The target is a thioesterase superfamily protein from Hoyosellaceae.

Target sequence: MADTYKCQVEVRWGDSDMLGHVNNTKFIEYAQEARVRFIAENFGHAFTAGKAVVVRHLEADFERPLFTESGPVTVELEVLTIGTSSFTIRHRVFDNAGQRAGALTAVLVAFSTTSNSSRPLEPAEREGLEAYLVTEE

Starting nanobody, numbered sequentially along the chain: EVKLVESGGGLVQPGGSLRLSCAASGFTASDYFMGWYRQTPGKQRDLVADISRSGSIKYGDSVKGRFTISRDNTKNTVYLQMNSLKPEDTAVYYCAAIGPGDILESYWGQGTQVTVSS

Structure prediction before any mutation:
Amino acid sequence: MADTYKCQVEVRWGDSDMLGHVNNTKFIEYAQEARVRFIAENFGHAFTAGKAVVVRHLEADFERPLFTESGPVTVELEVLTIGTSSFTIRHRVFDNAGQRAGALTAVLVAFSTTSNSSRPLEPAEREGLEAYLVTEE
Amino acid sequence: EVKLVESGGGLVQPGGSLRLSCAASGFTASDYFMGWYRQTPGKQRDLVADISRSGSIKYGDSVKGRFTISRDNTKNTVYLQMNSLKPEDTAVYYCAAIGPGDILESYWGQGTQVTVSS
Repeated sequence: MADTYKCQVEVRWGDSDMLGHVNNTKFIEYAQEARVRFIAENFGHAFTAGKAVVVRHLEADFERPLFTESGPVTVELEVLTIGTSSFTIRHRVFDNAGQRAGALTAVLVAFSTTSNSSRPLEPAEREGLEAYLVTEE
Repeated sequence: EVKLVESGGGLVQPGGSLRLSCAASGFTASDYFMGWYRQTPGKQRDLVADISRSGSIKYGDSVKGRFTISRDNTKNTVYLQMNSLKPEDTAVYYCAAIGPGDILESYWGQGTQVTVSS
């Protein structure tokens, strides 16, 4: 049984545009905040100097509006795929009433700043991702 | 050069308080995800508290209500106020920074020892 990683993210007053809605670019920021926290918690002891991950690709669907009072939002993260040096995270953004407002999919690549190139996922990084790996069957 | 220096650790009696500091240089701490983590020998690092670039805060379950993370942007420093300390809080406490923007690289301090005598 795969776990779902959940992270609450505050909606700030400055996030809203002149239409009274949270700006769509903020959905990307909420997903990013949750993703960084996820990596910090699950990669921590293996994630050392010279090692990084980078976002290679990002897709986003903005499904329902959010408002300042919709916060805190909950961002749910699940791992869709794990490759040799890459992995894919699905983010789902929910308002404080539990209604889904958006979904984002990011492809991340493990990266070495020493060699300035992609690197294989470390065993501990892979283990951390596998705890959240979704099986569709 | 990115650098994080922890300070404020030490020996304290149960029920006491300590304030840890993490001084950042080479970058603006408010642009980064910043956190405090702790480790006892032979165990994985545990989340103590973190503060995101946007100011959102998360605490580990065992410290919620007792510890407070804060950031002073004028001093480029992140703090951990630890109250009601217990022997199980004994650990090496590490400060970390991750970011900015996309996940690029993590930076860690050398750690500061906190010991709560029984």

All structures and changes in binding here are computed predictions, not measurements.

## Round 1: S56I

Due to S56I, in CDR2, the predicted interaction is undermined. The serine hydrogen-bonds to the target's E33 and the backbone of its E10. Isoleucine rests against E10 and keeps a backbone bond to target R37, but it has no hydroxyl, which probably explains the loss. The starting design remains the running best.

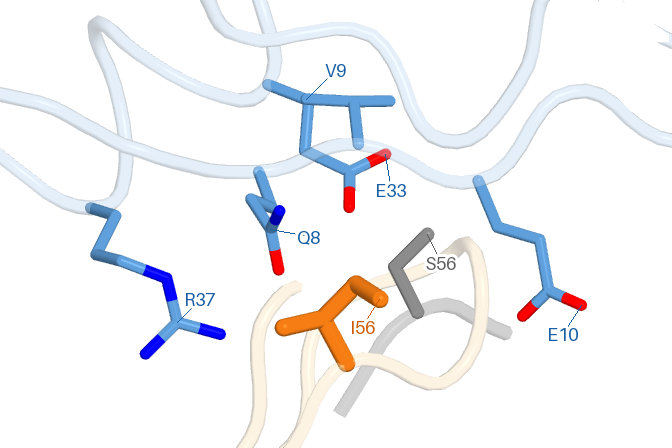
S56I near target Q8, V9, E10, E33 and R37, with the old side chain gray, the new one orange and target residues blue. Only one of the repeated predictions is pictured each time, with dashes for its possible hydrogen bonds; the text goes by what most predictions agree on, which may be fewer bonds.

## Round 2: S52R and E105W

Now, when it comes to S52R in CDR2 and E105W in CDR3, predicted binding gets far worse. Before the swaps, S52 hydrogen-bonds to target E33 and E105 lies against target A52. Afterwards, the binder cannot be placed reliably. Either bulky newcomer might crowd the interface, and both are dropped.

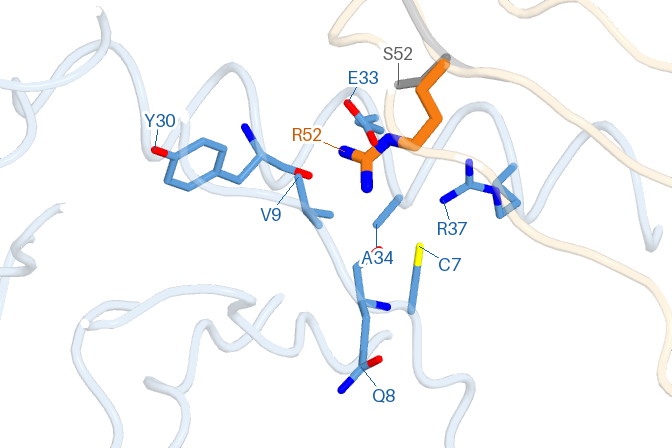
S52R laid onto the earlier design's pose, near target V9, Y30, E33, A34 and R37.

## Round 3: I98P

Against the running best, I98P in CDR3 is predicted to make a far poorer binder. Isoleucine covers V36 and A40 on a target helix, whereas the variant has no dependable pose. Proline restricts the backbone and removes its amide hydrogen, so it may distort the base of the loop.

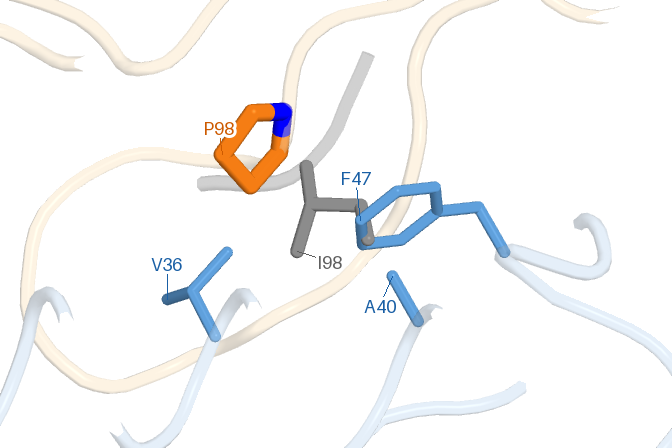
I98P beside target V36, A40 and F47.

## Round 4: K58W

The binder is altered by K58W, in CDR2, and its modelled grip stays much as it was. Lysine forms a salt bridge with target E41 and a hydrogen bond with target Y5. Tryptophan gives up both and lies against the target's R37 and E41, perhaps compensating with its broad surface. K58 stays.

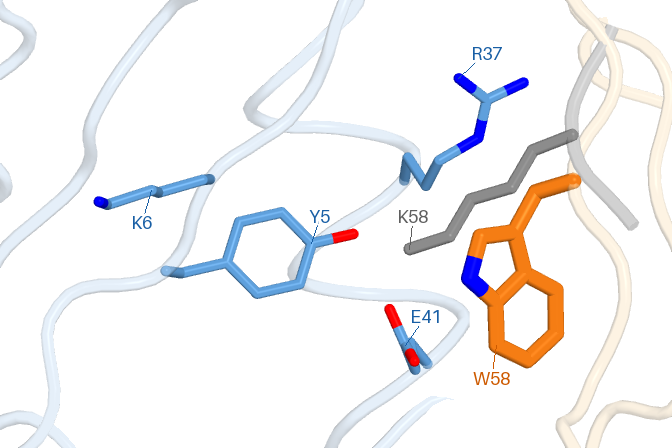
K58W among target Y5, K6, R37 and E41.

## Round 5: S54G

With S54G in CDR2, the binder is expected to track the running best closely. Glycine keeps a backbone hydrogen bond to target R12 but loses serine's packing there and its bond to target E33. This side chain seems dispensable, though the swap is not kept.

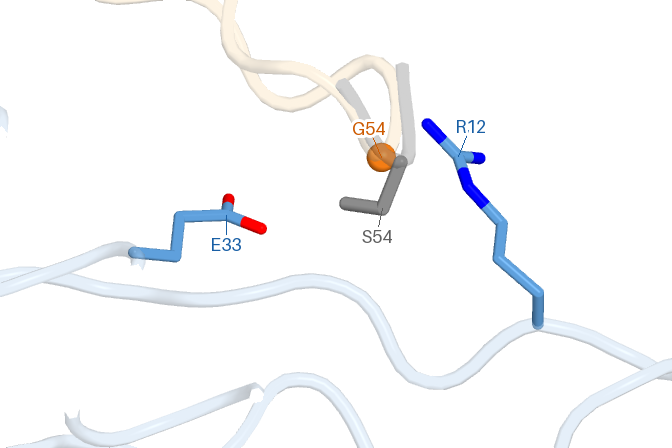
S54G next to target R12 and E33.

## Round 6: I98M

The computed effect of I98M is engagement comparable to the running best. Methionine retains the contacts with target V36 and A40 and also reaches I39 and F47. A flexible hydrophobic chain apparently serves where proline does not, but the extra reach brings no clear gain, so I98 stays.

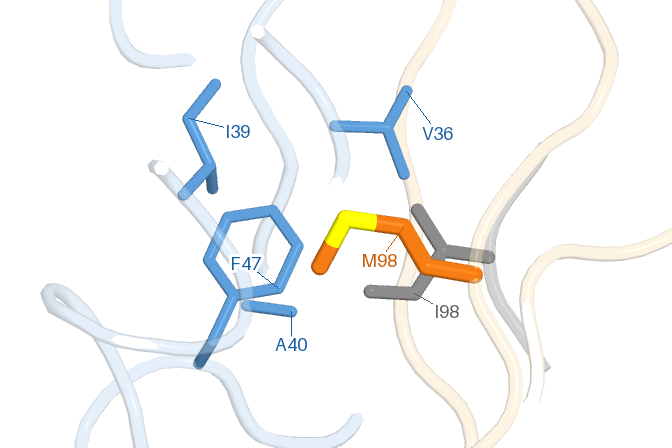
I98M with target V36, I39, A40 and F47.

## Round 7: F33E and S54Y

Due to F33E in CDR1 and S54Y in CDR2, the predicted interaction is severely undermined. F33 sits against target V36 and R37, and S54 meets target R12 and E33, but the variant yields no trustworthy pose. A charge beside valine could be costly, as could a large ring replacing serine. The pair does not separate these explanations.

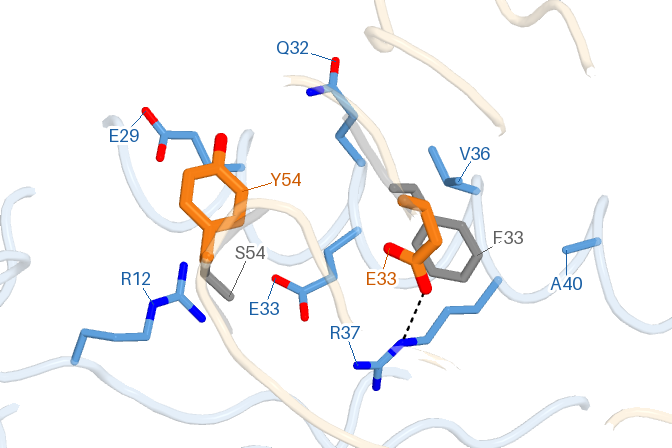
The binder's S54Y and F33E near target R12, E33, V36 and R37.

## Round 8: L104I

When it comes to L104I, in CDR3, predicted binding gets better. Both residues form a backbone-to-backbone hydrogen bond with V53 on a target strand, but isoleucine also nestles against the target's V36, I39, F47 and V53. Branching closer to the backbone seems to suit this hydrophobic patch. The variant becomes the running best.

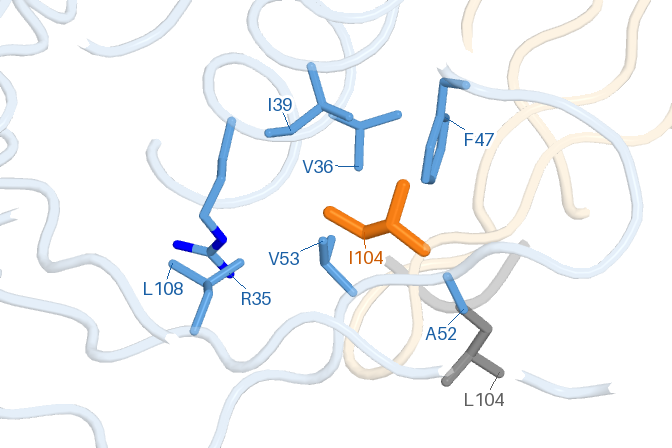
L104I among target V36, I39, F47, V53 and L108.

## Round 9: D102G

Against the running best, D102G in CDR3 is predicted to make a better binder. The backbone hydrogen bond with target V55 persists. Elsewhere, binder R53 gains a salt bridge with target E29, though it also nears the like-charged target R12. Glycine may ease the loop's geometry or spare the cost of stripping water from aspartate. The swap is carried forward.

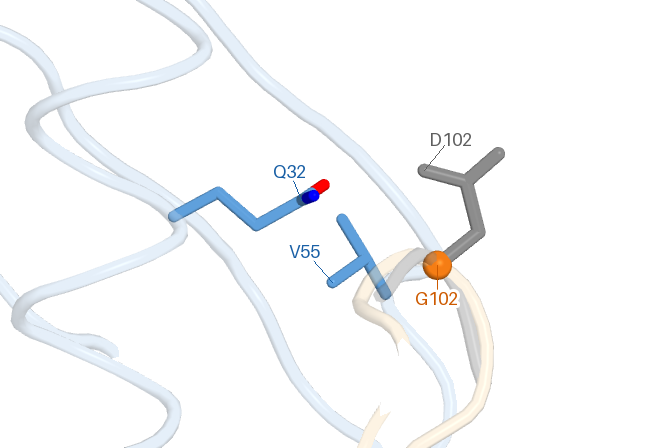
D102G beside target Q32 and V55.

## Round 10: G99A and G101A

The binder is altered by G99A and G101A, both in CDR3, and its modelled grip loosens greatly. The glycines only graze the target around V36, and the alanines make little contact either, so the contacts do not explain the loss. The loop may need glycine's backbone freedom at one or both positions. Both glycines stay.

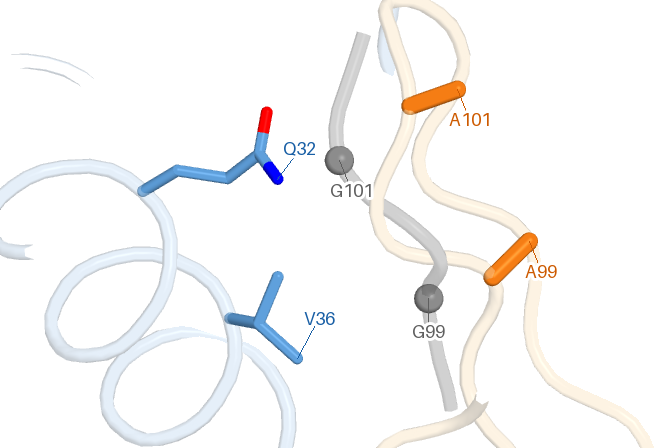
G99A and G101A near target Q32 and V36.

## Round 11: F33L and S106P

As long as F33L in CDR1 and S106P in CDR3 are included, the binder is expected to outbind the running best. Leucine keeps contact with target V36 and R37 but lets go of A40. Proline loses serine's hydrogen bond to the backbone of target F47, stays against that residue and adds target T48. Binder framework residue Q44 also gains a hydrogen bond to target H45. Proline may steady the loop, but neither swap can be credited alone. Both are carried forward.

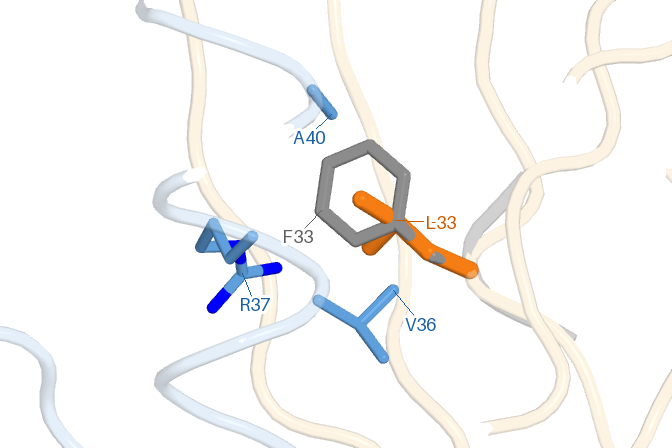
F33L alongside target V36, R37 and A40.

## Round 12: E105I

The computed effect of E105I, in CDR3, is engagement much like that of the running best. Glutamate leans on target T113, while isoleucine only brushes target K51 and A52. Neither the charge nor that contact appears essential, and E105 stays.

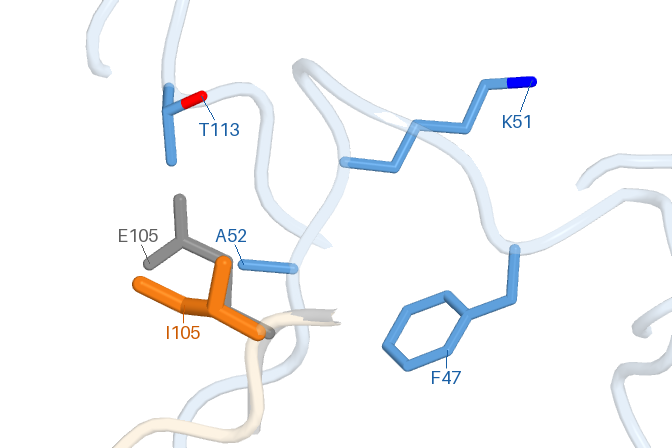
E105I near target F47, K51, A52 and T113.

## Round 13: A29V

With A29V, in CDR1, the predicted interaction is essentially undisturbed. Neither residue makes lasting contact with the target, so the added bulk probably has nothing to act on. The swap is not kept.

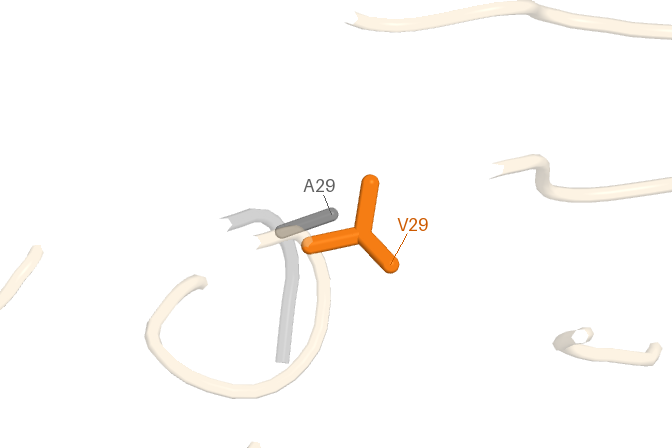
A29V, with no target residue close enough to be drawn.

## Round 14: P100V

Now, when it comes to P100V in CDR3, predicted binding gets worse. Proline skims target Q32 and V36, and valine makes no stable contact. Meanwhile, binder S54 loses hydrogen bonds involving target E10 and E33 and gains contact with target R12. Proline may matter by shaping the loop, and it stays.

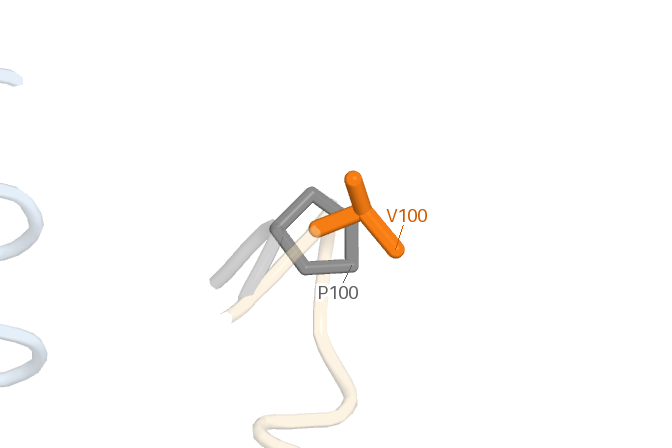
P100V, with no target residue within drawing distance.

## Round 15: P100V and E105I

Against the running best, P100V with E105I is predicted to make a poorer binder. This time valine does settle against target V36, and isoleucine meets target A52 in place of T113. Given the single swaps, losing proline is the likelier cause, and the new packing does not make up for it.

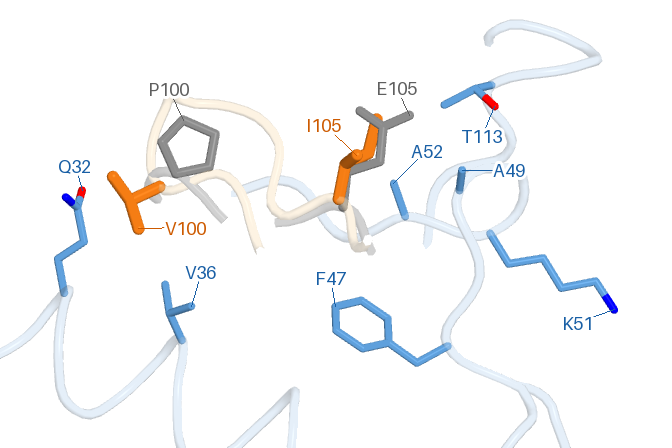
P100V and E105I near target Q32, V36, A52 and T113.

## Round 16: I104L

The binder is altered by I104L, which restores the starting residue, and its modelled grip loosens sharply. Leucine keeps the backbone bond to target V53 and touches target V36 and V53, but loses I39 and F47. This supports the reading of round 8 that shape matters here, even between isomers. I104 stays.

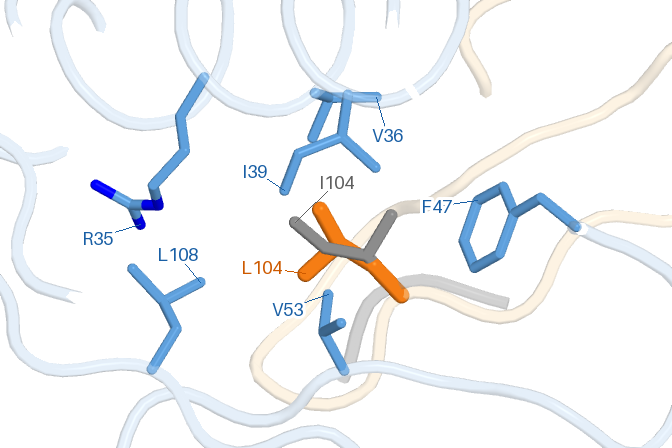
I104L among target V36, I39, F47 and V53.

## Round 17: S54G

With S54G included in the current background, the binder is again expected to track the running best closely. Glycine keeps a backbone bond to target E33 but loses serine's other contacts with target E33 and E10. Binder S56 takes over the bond to the E10 backbone, which may compensate. The swap is not kept.

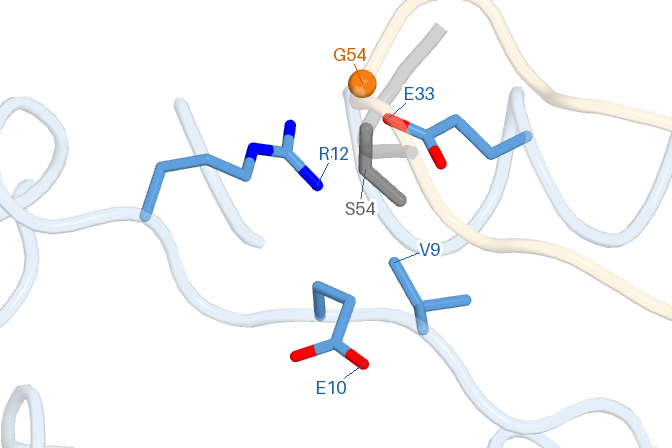
S54G beside target V9, E10, R12 and E33.

## What the predictions favor

The best design overall carries F33L, D102G, L104I and S106P, and is predicted to bind far better than the start.

Final sequence: EVKLVESGGGLVQPGGSLRLSCAASGFTASDYLMGWYRQTPGKQRDLVADISRSGSIKYGDSVKGRFTISRDNTKNTVYLQMNSLKPEDTAVYYCAAIGPGGIIEPYWGQGTQVTVSS

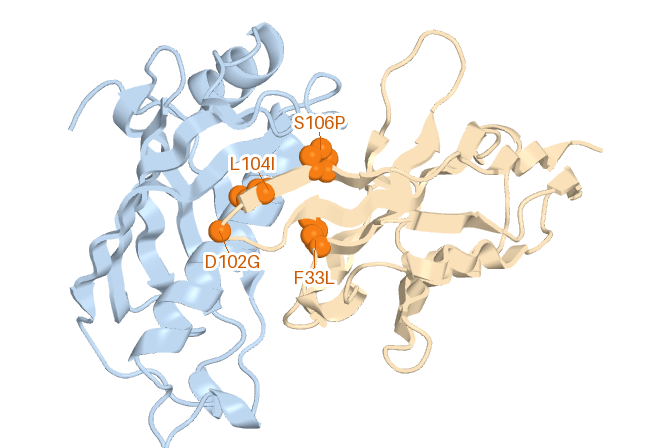
The whole final complex, with the target pale blue, the binder pale orange and side chains that differ from the start as orange spheres.

The predictions favor a CDR3 that pairs its backbone with the target's V53 and V55 while covering the hydrophobic patch at V36, I39 and F47. On the binder, that means isoleucine at 104, glycine rather than aspartate at 102, and a hydrophobic chain such as isoleucine or methionine at 98. Leucine at 33 and proline at 106 are favored as a pair.

CDR2 supplies the polar side of the interface. Its serines hydrogen-bond around target E10, E33 and R37, while its D50 and K58 form salt bridges with target R37 and E41, respectively. Binder position 56 prefers serine to isoleucine, whereas S54G and K58W are tolerated, as are A29V and E105I in the other loops.

The predictions argue against proline at binder position 98, leucine at 104, and disturbing the binder's G99, P100 and G101 stretch, which seems to matter despite scarcely meeting the target. They also disfavor the bulky or charged pairs S52R with E105W and F33E with S54Y.